Student: The target is acyl carrier protein: MFDKIAEIIASQLRADQADITEDTNVMEDLGADSLDVVEILMAIEENFGVSVSDDEIPNLKTVRDIVEYVESNM

The starting antibody Fv is: VH: QVKLQQSGAEFVKAGASVKLSCKTSGYDFTSLTIHWVKQSPGQGLEWIGEIKSKNGLKNYNQKFKGKATLTVDKSSSTAYMHLNSLTSEDSAVYYCTSEKHGLSSWGQGTTVTVSS VL: DIELTQSPLSLPVSLGDQASISCTSSQSLLSEYVSIKLHWYLQKPGQSPKLLIYTVSNRASGVPDRFSGSGSGTDFTLKISRVEAADLGIYFCSQSYGTTDTFGGGTKLEIK

Modelled complex:
Amino acid sequence: MFDKIAEIIASQLRADQADITEDTNVMEDLGADSLDVVEILMAIEENFGVSVSDDEIPNLKTVRDIVEYVESNM
Amino acid sequence: QVKLQQSGAEFVKAGASVKLSCKTSGYDFTSLTIHWVKQSPGQGLEWIGEIKSKNGLKNYNQKFKGKATLTVDKSSSTAYMHLNSLTSEDSAVYYCTSEKHGLSSWGQGTTVTVSS
Amino acid sequence: DIELTQSPLSLPVSLGDQASISCTSSQSLLSEYVSIKLHWYLQKPGQSPKLLIYTVSNRASGVPDRFSGSGSGTDFTLKISRVEAADLGIYFCSQSYGTTDTFGGGTKLEIK
């Protein structure tokens, strides 16, 4: 699951996937804004069927947070 | 709609440096990624690099590392490109552009003419 | 870097003709989880480039439906069903896969 989420994030944010780790902070380390985060989460929903409510978005800071959320809600 | 207004034409001698500007309006600057593109005589387009306005994170075309330096000034909503050690090969039109889905908004271009 | 090769370099047409422009990538642009990052631009004489098509087949805002894009993997095509005078200029494909963009060499659409 990590590699799949990392591929989506790297594509959306123009980052090298090889530089992404579970501890990578999407907004602080990769420069995502709130719109980028929404677009990443939309791509995750399209691929894995997991939706994220607006209330949960602030809790998804690292790639690990996103991976754990997706795995827990599949 | 984001609007991109570029600085005026530059006429410079070889070996000099120039700093080109790209002032944005009509959108939140900190949400933009600003790209720079070179158009050589004969109409080729080359991507130089991009910079995220929020935090200054950059990607460069390897060909332009050492030639171009990208910066942003959030207080003026302006992106800059510094070109050093100019040669006649650097004579071109330079565009700034912003990304949304592809390079969706383009500045008017800045012509740089380098004399030997 | 991913090289994009356009064909033809010059495409002379009569108004009302169909036109077809090819873009071939040096490596596959396929991704399992994200849209293919292949885009098309038109640069009219004396103007900046304008986005026509993004992610292979999506028309940018205000682009008429006589423009269509298709393709996958390494081979991509832009079609114009009925060429108008406003369509004349140079067409570029580009890719934004990974962290480096590249452009095709351009195809000049001109009246014969």

Where do they meet?

Tutor: The site spans target helices and loops, including Arg14 and an acidic stretch from Glu28 to Glu39. Heavy-chain Glu50 and light-chain Asp101 form salt bridges with target Arg14, while light-chain Tyr33 and Val34 rest against the helix around target Ile8. All structures and binding effects here are computed predictions, not experimental measurements. Numbering is sequential along each chain, and residues without a chain label are the target's.

Student: What happens with aspartate in place of heavy-chain Ser31 and arginine in place of heavy-chain Leu57?

Tutor: Predicted binding is stronger, so this variant becomes the reference, the design that later changes build on and are compared with. The leucine only lay against Leu30. Arginine keeps that contact and hydrogen-bonds to the backbone of Leu13, Arg14 and Leu30, a job suited to its several donors. That probably outweighs putting aspartate beside the like-charged Asp33, though neither change is isolated.

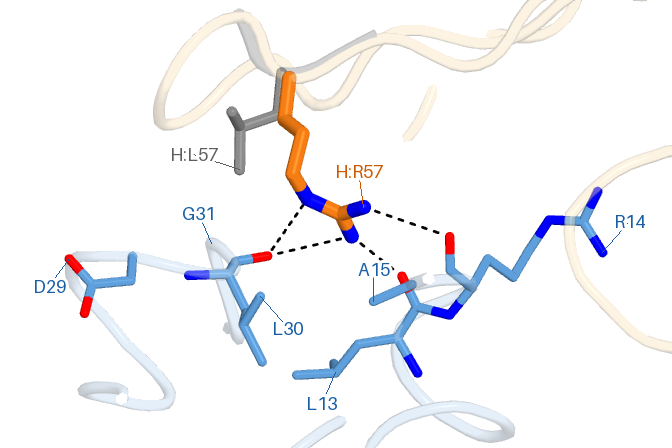
Arginine (orange) in place of heavy-chain Leu57 (gray), with target residues including Leu13, Arg14 and Leu30 in blue. Throughout, dashed lines are the polar contacts of just the one model drawn; only those that persist from model to model count as bonds in the text.

Student: And heavy-chain tryptophan in place of Lys54, with glutamine in place of both heavy-chain Asn55 and Asn59?

Tutor: That ranks far worse. The old residues lay along Met27 to Ala32, except heavy-chain Asn59, which bonded to Arg14's backbone. No reliable complex emerges, so the cause is unclear.

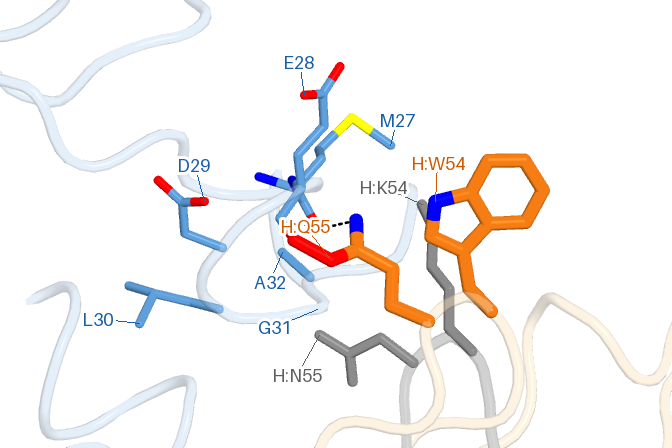
Tryptophan and glutamine in place of heavy-chain Lys54 and Asn55, near target Met27 to Ala32.

Student: In the light chain, what about threonine in place of Ile36, glycine in place of Ser96 and serine in place of Asp101?

Tutor: The predicted effect is positive, and all three join the reference. Serine trades a salt bridge to Arg14 for a hydrogen bond, glycine keeps a backbone bond to it, and light-chain position 36 makes no lasting contact either way. Smaller residues may let Arg14 settle better. Elsewhere, heavy-chain Asn55 gains bonds to the Glu28 and Asp29 backbone.

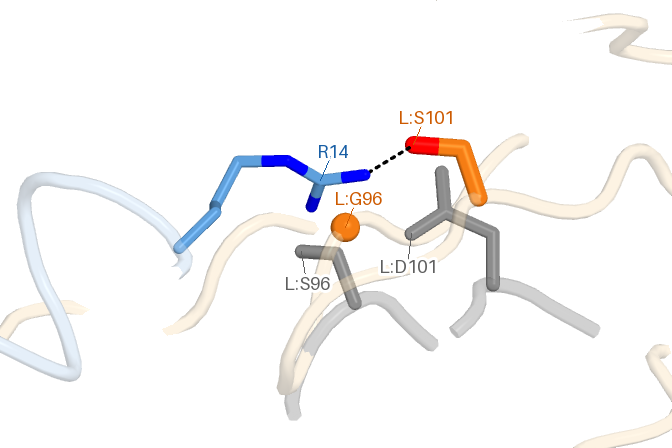
Glycine and serine in place of light-chain Ser96 and Asp101, beside target Arg14.

Student: How about isoleucine in place of heavy-chain Leu103, aspartate in place of light-chain Ser31 and arginine in place of light-chain Lys37?

Tutor: Predicted binding is much stronger, making this the reference. Arginine keeps lysine's bonds to the Ser11 and Gln12 backbone and also lies against Arg14, as flat guanidinium groups can despite their shared charge. The isoleucine has no lasting contact and the aspartate only grazes Ser11, but either could act indirectly. Hydrogen bonds also appear elsewhere, to Lys4, Ala32 and Asp33.

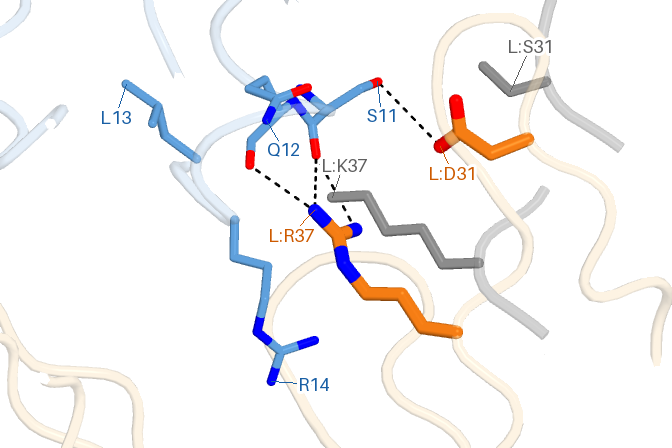
Arginine and aspartate in place of light-chain Lys37 and Ser31, near target Ser11 to Arg14.

Student: What about tyrosine in place of heavy-chain His101 and glutamine in place of light-chain Ser101?

Tutor: They are predicted to diminish binding. Tyrosine bonds to Gln12 and Asp36 instead of histidine's partner, Asp33, while glutamine loses serine's bond to Arg14. Either shift could be responsible.

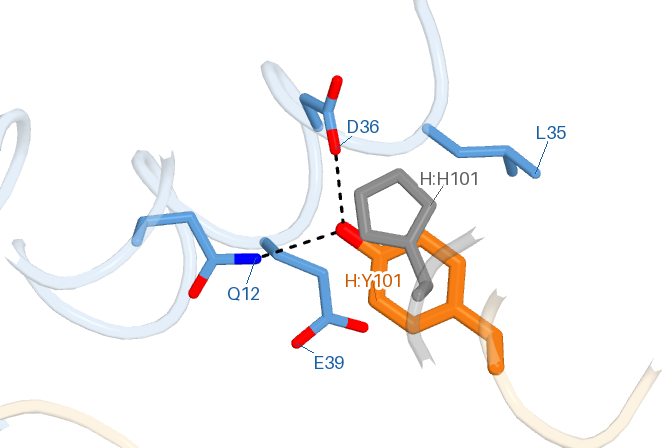
Tyrosine in place of heavy-chain His101 near target Gln12, Leu35 and Asp36, with the old binder overlaid on the new pose.

Student: And valine in place of heavy-chain Glu50, aspartate in place of heavy-chain His101 and methionine in place of light-chain Arg37?

Tutor: This ranks far worse, with no trustworthy binding geometry. It removes a salt bridge to Arg14 and the donors to Ser11 and Gln12, and puts an acid where histidine met Asp33 and Asp36. Each plausibly hurts.

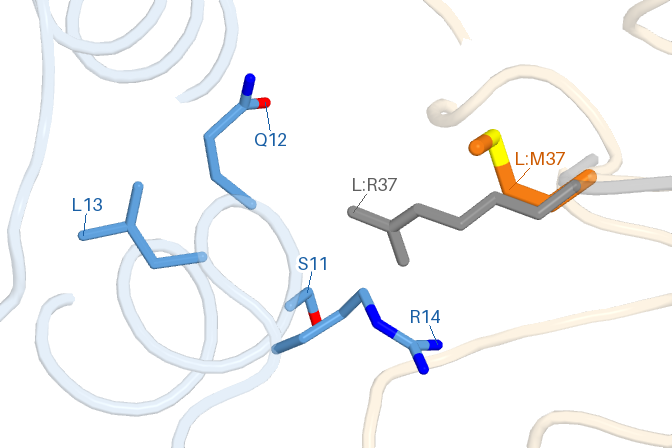
Methionine in place of light-chain Arg37, overlaid on the earlier pose near target Ser11 to Arg14.

Student: What comes of phenylalanine in place of heavy-chain Asn55, tryptophan in place of light-chain Tyr97 and isoleucine in place of light-chain Thr99?

Tutor: The predicted effect is strongly negative. Phenylalanine touches Glu28 and Gly31 but cannot supply asparagine's bonds to the Glu28 and Asp29 backbone. That is the likeliest cost, since both light-chain positions keep their contacts.

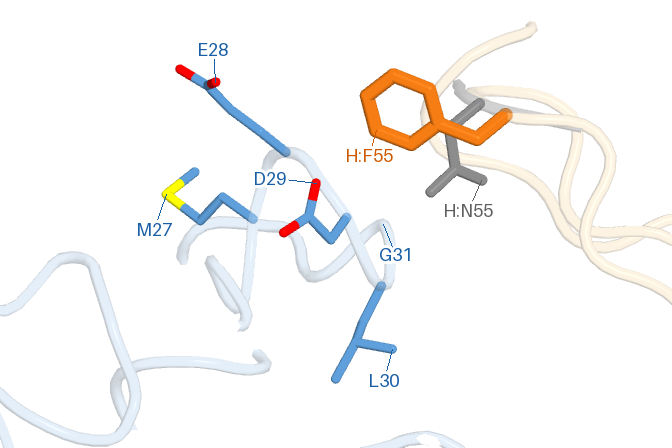
Phenylalanine in place of heavy-chain Asn55, near target Glu28, Asp29 and Gly31.

Student: And glycine in place of heavy-chain Lys54, alanine in place of light-chain Asp31 and serine in place of light-chain Glu32?

Tutor: This variant is predicted to bind more weakly. Lysine's contacts with Gly31 and Ala32 vanish, and light-chain Tyr33 loses its bonds to Lys4 and Glu7. Removing a negative charge near Glu7 apparently does not compensate.

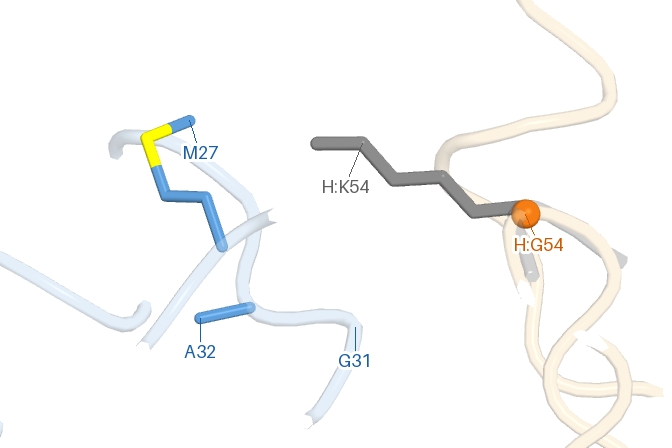
Glycine in place of heavy-chain Lys54, near target Gly31 and Ala32.

Student: How about tyrosine in place of heavy-chain Arg57, asparagine in place of light-chain Glu32 and arginine in place of light-chain Tyr33?

Tutor: It ranks worse. The new tyrosine bonds to Asp16 and Asp19 but abandons the Leu13, Arg14 and Leu30 backbone. The light-chain replacements bond to Ser11 and Gln12, while the bonds to Lys4 and Glu7 go. The new contacts seem worth less than the old.

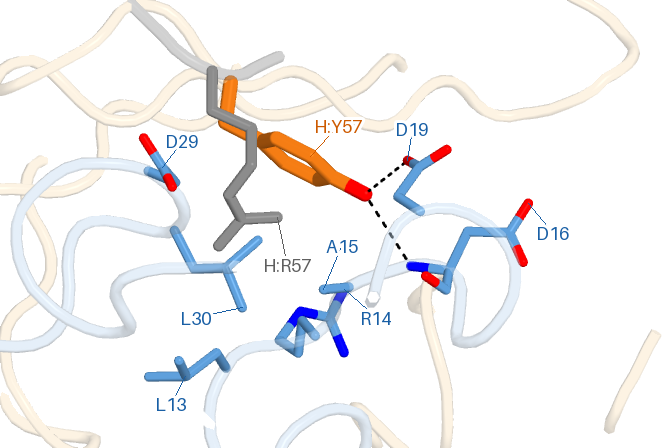
Tyrosine in place of heavy-chain Arg57, near target Arg14, Asp16, Asp19 and Leu30.

Student: What about arginine in place of heavy-chain His101, threonine in place of light-chain Gly96 and aspartate in place of light-chain Ser101?

Tutor: Predicted binding is much weaker, despite new salt bridges from arginine to Glu39 and aspartate to Arg14. Histidine's contacts with Asp33, Leu35 and Asp36 are lost. Threonine keeps the backbone bond to Arg14, though it may crowd the loop.

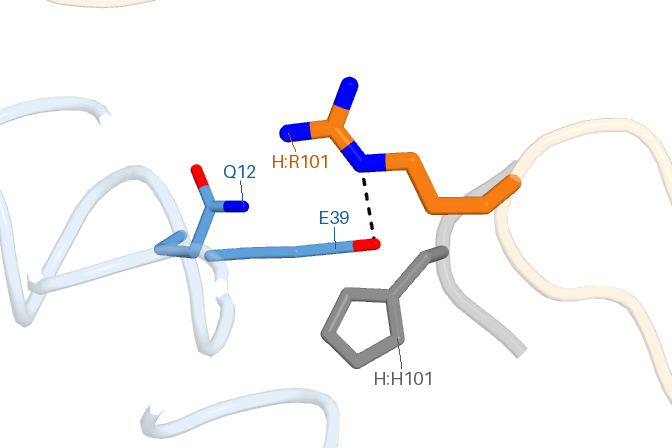
Arginine in place of heavy-chain His101 near target Gln12 and Glu39, with the old binder overlaid on the new pose.

Student: In the heavy chain, what about threonine in place of Asp28 and tyrosine in place of Lys52?

Tutor: Predicted binding is essentially unchanged, so the reference stays. Threonine, like the aspartate, has no lasting contact. Tyrosine still touches Gly31 and adds a bond to Leu13's backbone, perhaps offset by heavy-chain Lys54 releasing Ala32.

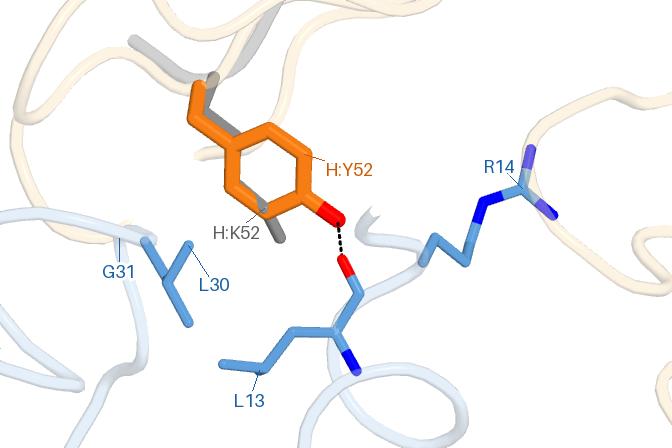
Tyrosine in place of heavy-chain Lys52, near target Leu13 and Gly31.

Student: And serine in place of both heavy-chain Asn59 and light-chain Asp31?

Tutor: That is predicted to diminish binding sharply. The heavy-chain serine loses asparagine's bond to Arg14's backbone, probably for lack of reach. The light-chain serine still grazes Ser11, but light-chain Tyr33 loses its bonds to Lys4 and Glu7, so both changes may matter.

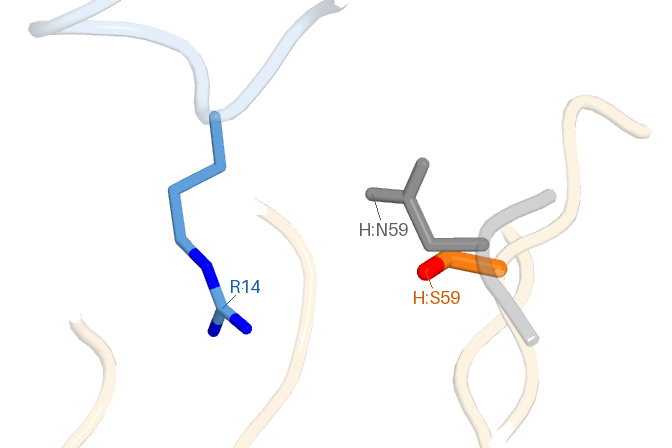
Serine in place of heavy-chain Asn59, beside target Arg14.

Student: What happens with asparagine in place of heavy-chain Arg57, leucine in place of light-chain Gly96 and histidine in place of light-chain Tyr97?

Tutor: The predicted effect is negative. Asparagine merely brushes Asp29, giving up arginine's bonds to the target backbone. Leucine adds packing against Arg14 and histidine remains peripheral, but light-chain Ser101 loses its bond to Arg14.

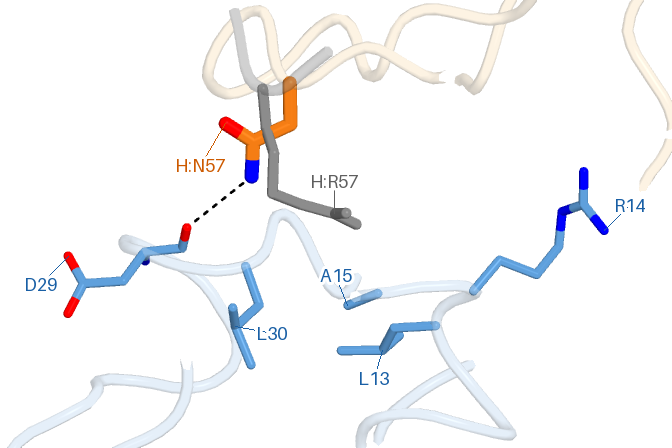
Asparagine in place of heavy-chain Arg57, near target Leu13, Arg14, Asp29 and Leu30.

Student: In the light chain, how about tryptophan in place of Thr100 and tyrosine in place of Ser101?

Tutor: This ranks far worse and yields no dependable complex. Both old residues bonded to Arg14, threonine through its backbone. Two large rings may leave Arg14 too little room.

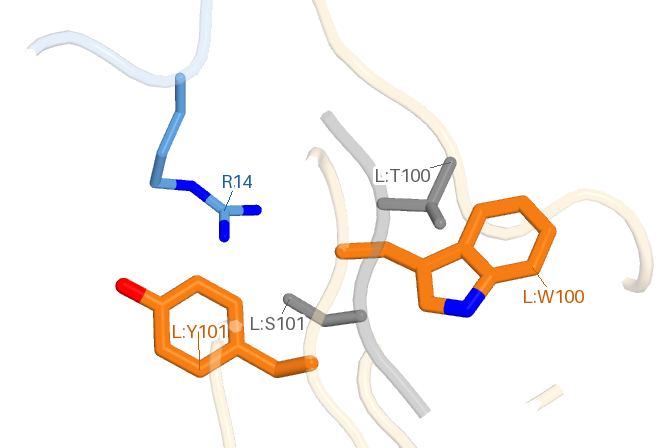
Tryptophan and tyrosine in place of light-chain Thr100 and Ser101, beside target Arg14.

Student: And proline in place of light-chain Val34, with aspartate in place of both light-chain Glu32 and Thr99?

Tutor: It also ranks far worse, and its placement is uncertain. Valine rested on Ser11 and Gln12, and threonine on Arg14 and Ala15. Proline might distort its loop, and added negative charge may suit this acidic target poorly.

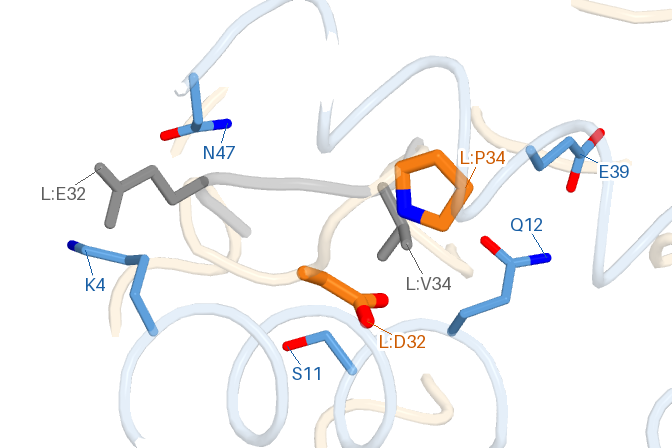
Proline and aspartate in place of light-chain Val34 and Glu32, overlaid on the earlier pose near target Lys4, Ser11 and Gln12.

Student: What about tryptophan in place of heavy-chain Arg57, lysine in place of light-chain Glu32 and serine in place of light-chain Val34?

Tutor: The variant is predicted to bind much more weakly. Tryptophan covers Ala15, Asp19 and Leu30 without arginine's hydrogen bonds. Lysine swaps one like-charged neighbor, Glu7, for another, Lys4, and serine loses valine's contact with Ser11.

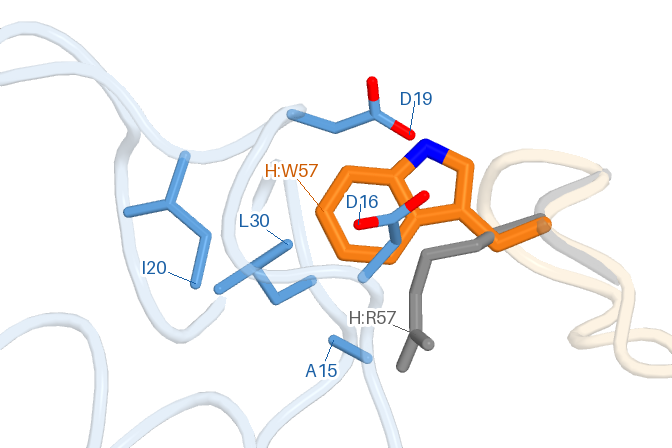
Tryptophan in place of heavy-chain Arg57 near target Ala15, Asp19 and Leu30, with the old binder overlaid on the new pose.

Student: And methionine in place of both heavy-chain Lys54 and Arg57, with histidine in place of light-chain Tyr33?

Tutor: Predicted binding is weaker. The methionines still touch Gly31 and Leu30 but cannot donate hydrogen bonds, suggesting that length alone is insufficient. Histidine keeps the bond to Glu7 but loses tyrosine's contacts with Lys4 and Asn47.

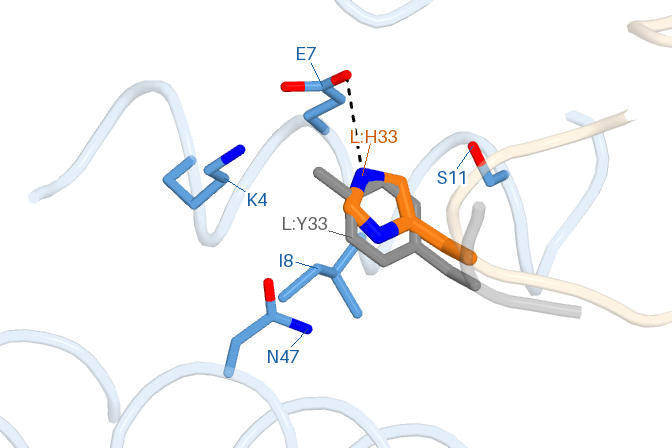
Histidine in place of light-chain Tyr33, near target Lys4, Glu7 and Asn47.

Student: Which design ranks best overall?

Tutor: The fourth variant, predicted to bind far more tightly than the start. It carries heavy-chain Asp31, Arg57 and Ile103, and light-chain Asp31, Thr36, Arg37, Gly96 and Ser101: VH: QVKLQQSGAEFVKAGASVKLSCKTSGYDFTDLTIHWVKQSPGQGLEWIGEIKSKNGRKNYNQKFKGKATLTVDKSSSTAYMHLNSLTSEDSAVYYCTSEKHGISSWGQGTTVTVSS VL: DIELTQSPLSLPVSLGDQASISCTSSQSLLDEYVSTRLHWYLQKPGQSPKLLIYTVSNRASGVPDRFSGSGSGTDFTLKISRVEAADLGIYFCSQGYGTTSTFGGGTKLEIK

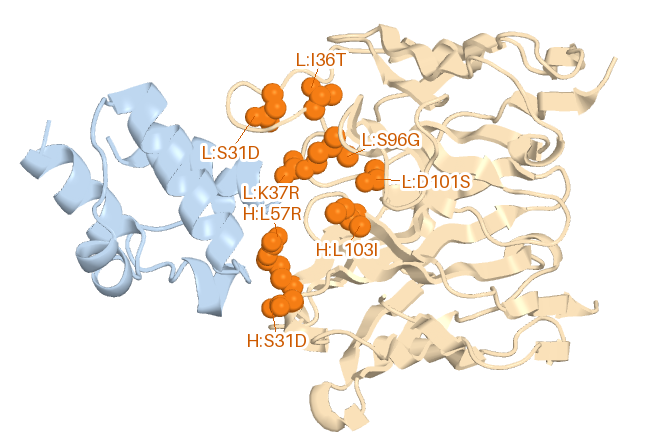
The final complex, with the target pale blue, the binder pale orange and side chains that differ from the start as orange spheres.

Student: So what does this target want from a binder?

Tutor: The changes come in groups, so individual roles are inferences. The predictions favor hydrogen-bond donors that reach the target's backbone: heavy-chain Arg57 bridging Leu13, Arg14 and Leu30, heavy-chain Lys54, Asn55 and Asn59 alongside it, and light-chain Arg37 at Ser11 and Gln12. Around Arg14, they favor acidic heavy-chain Glu50 and small residues at light-chain positions 96 and 101. On the helices, they favor the polar rings of heavy-chain His101 and light-chain Tyr33, with light-chain Val34 for packing.

They disfavor crowding Arg14, exchanging those donors for hydrophobic or shorter side chains, and adding salt bridges at the expense of established contacts.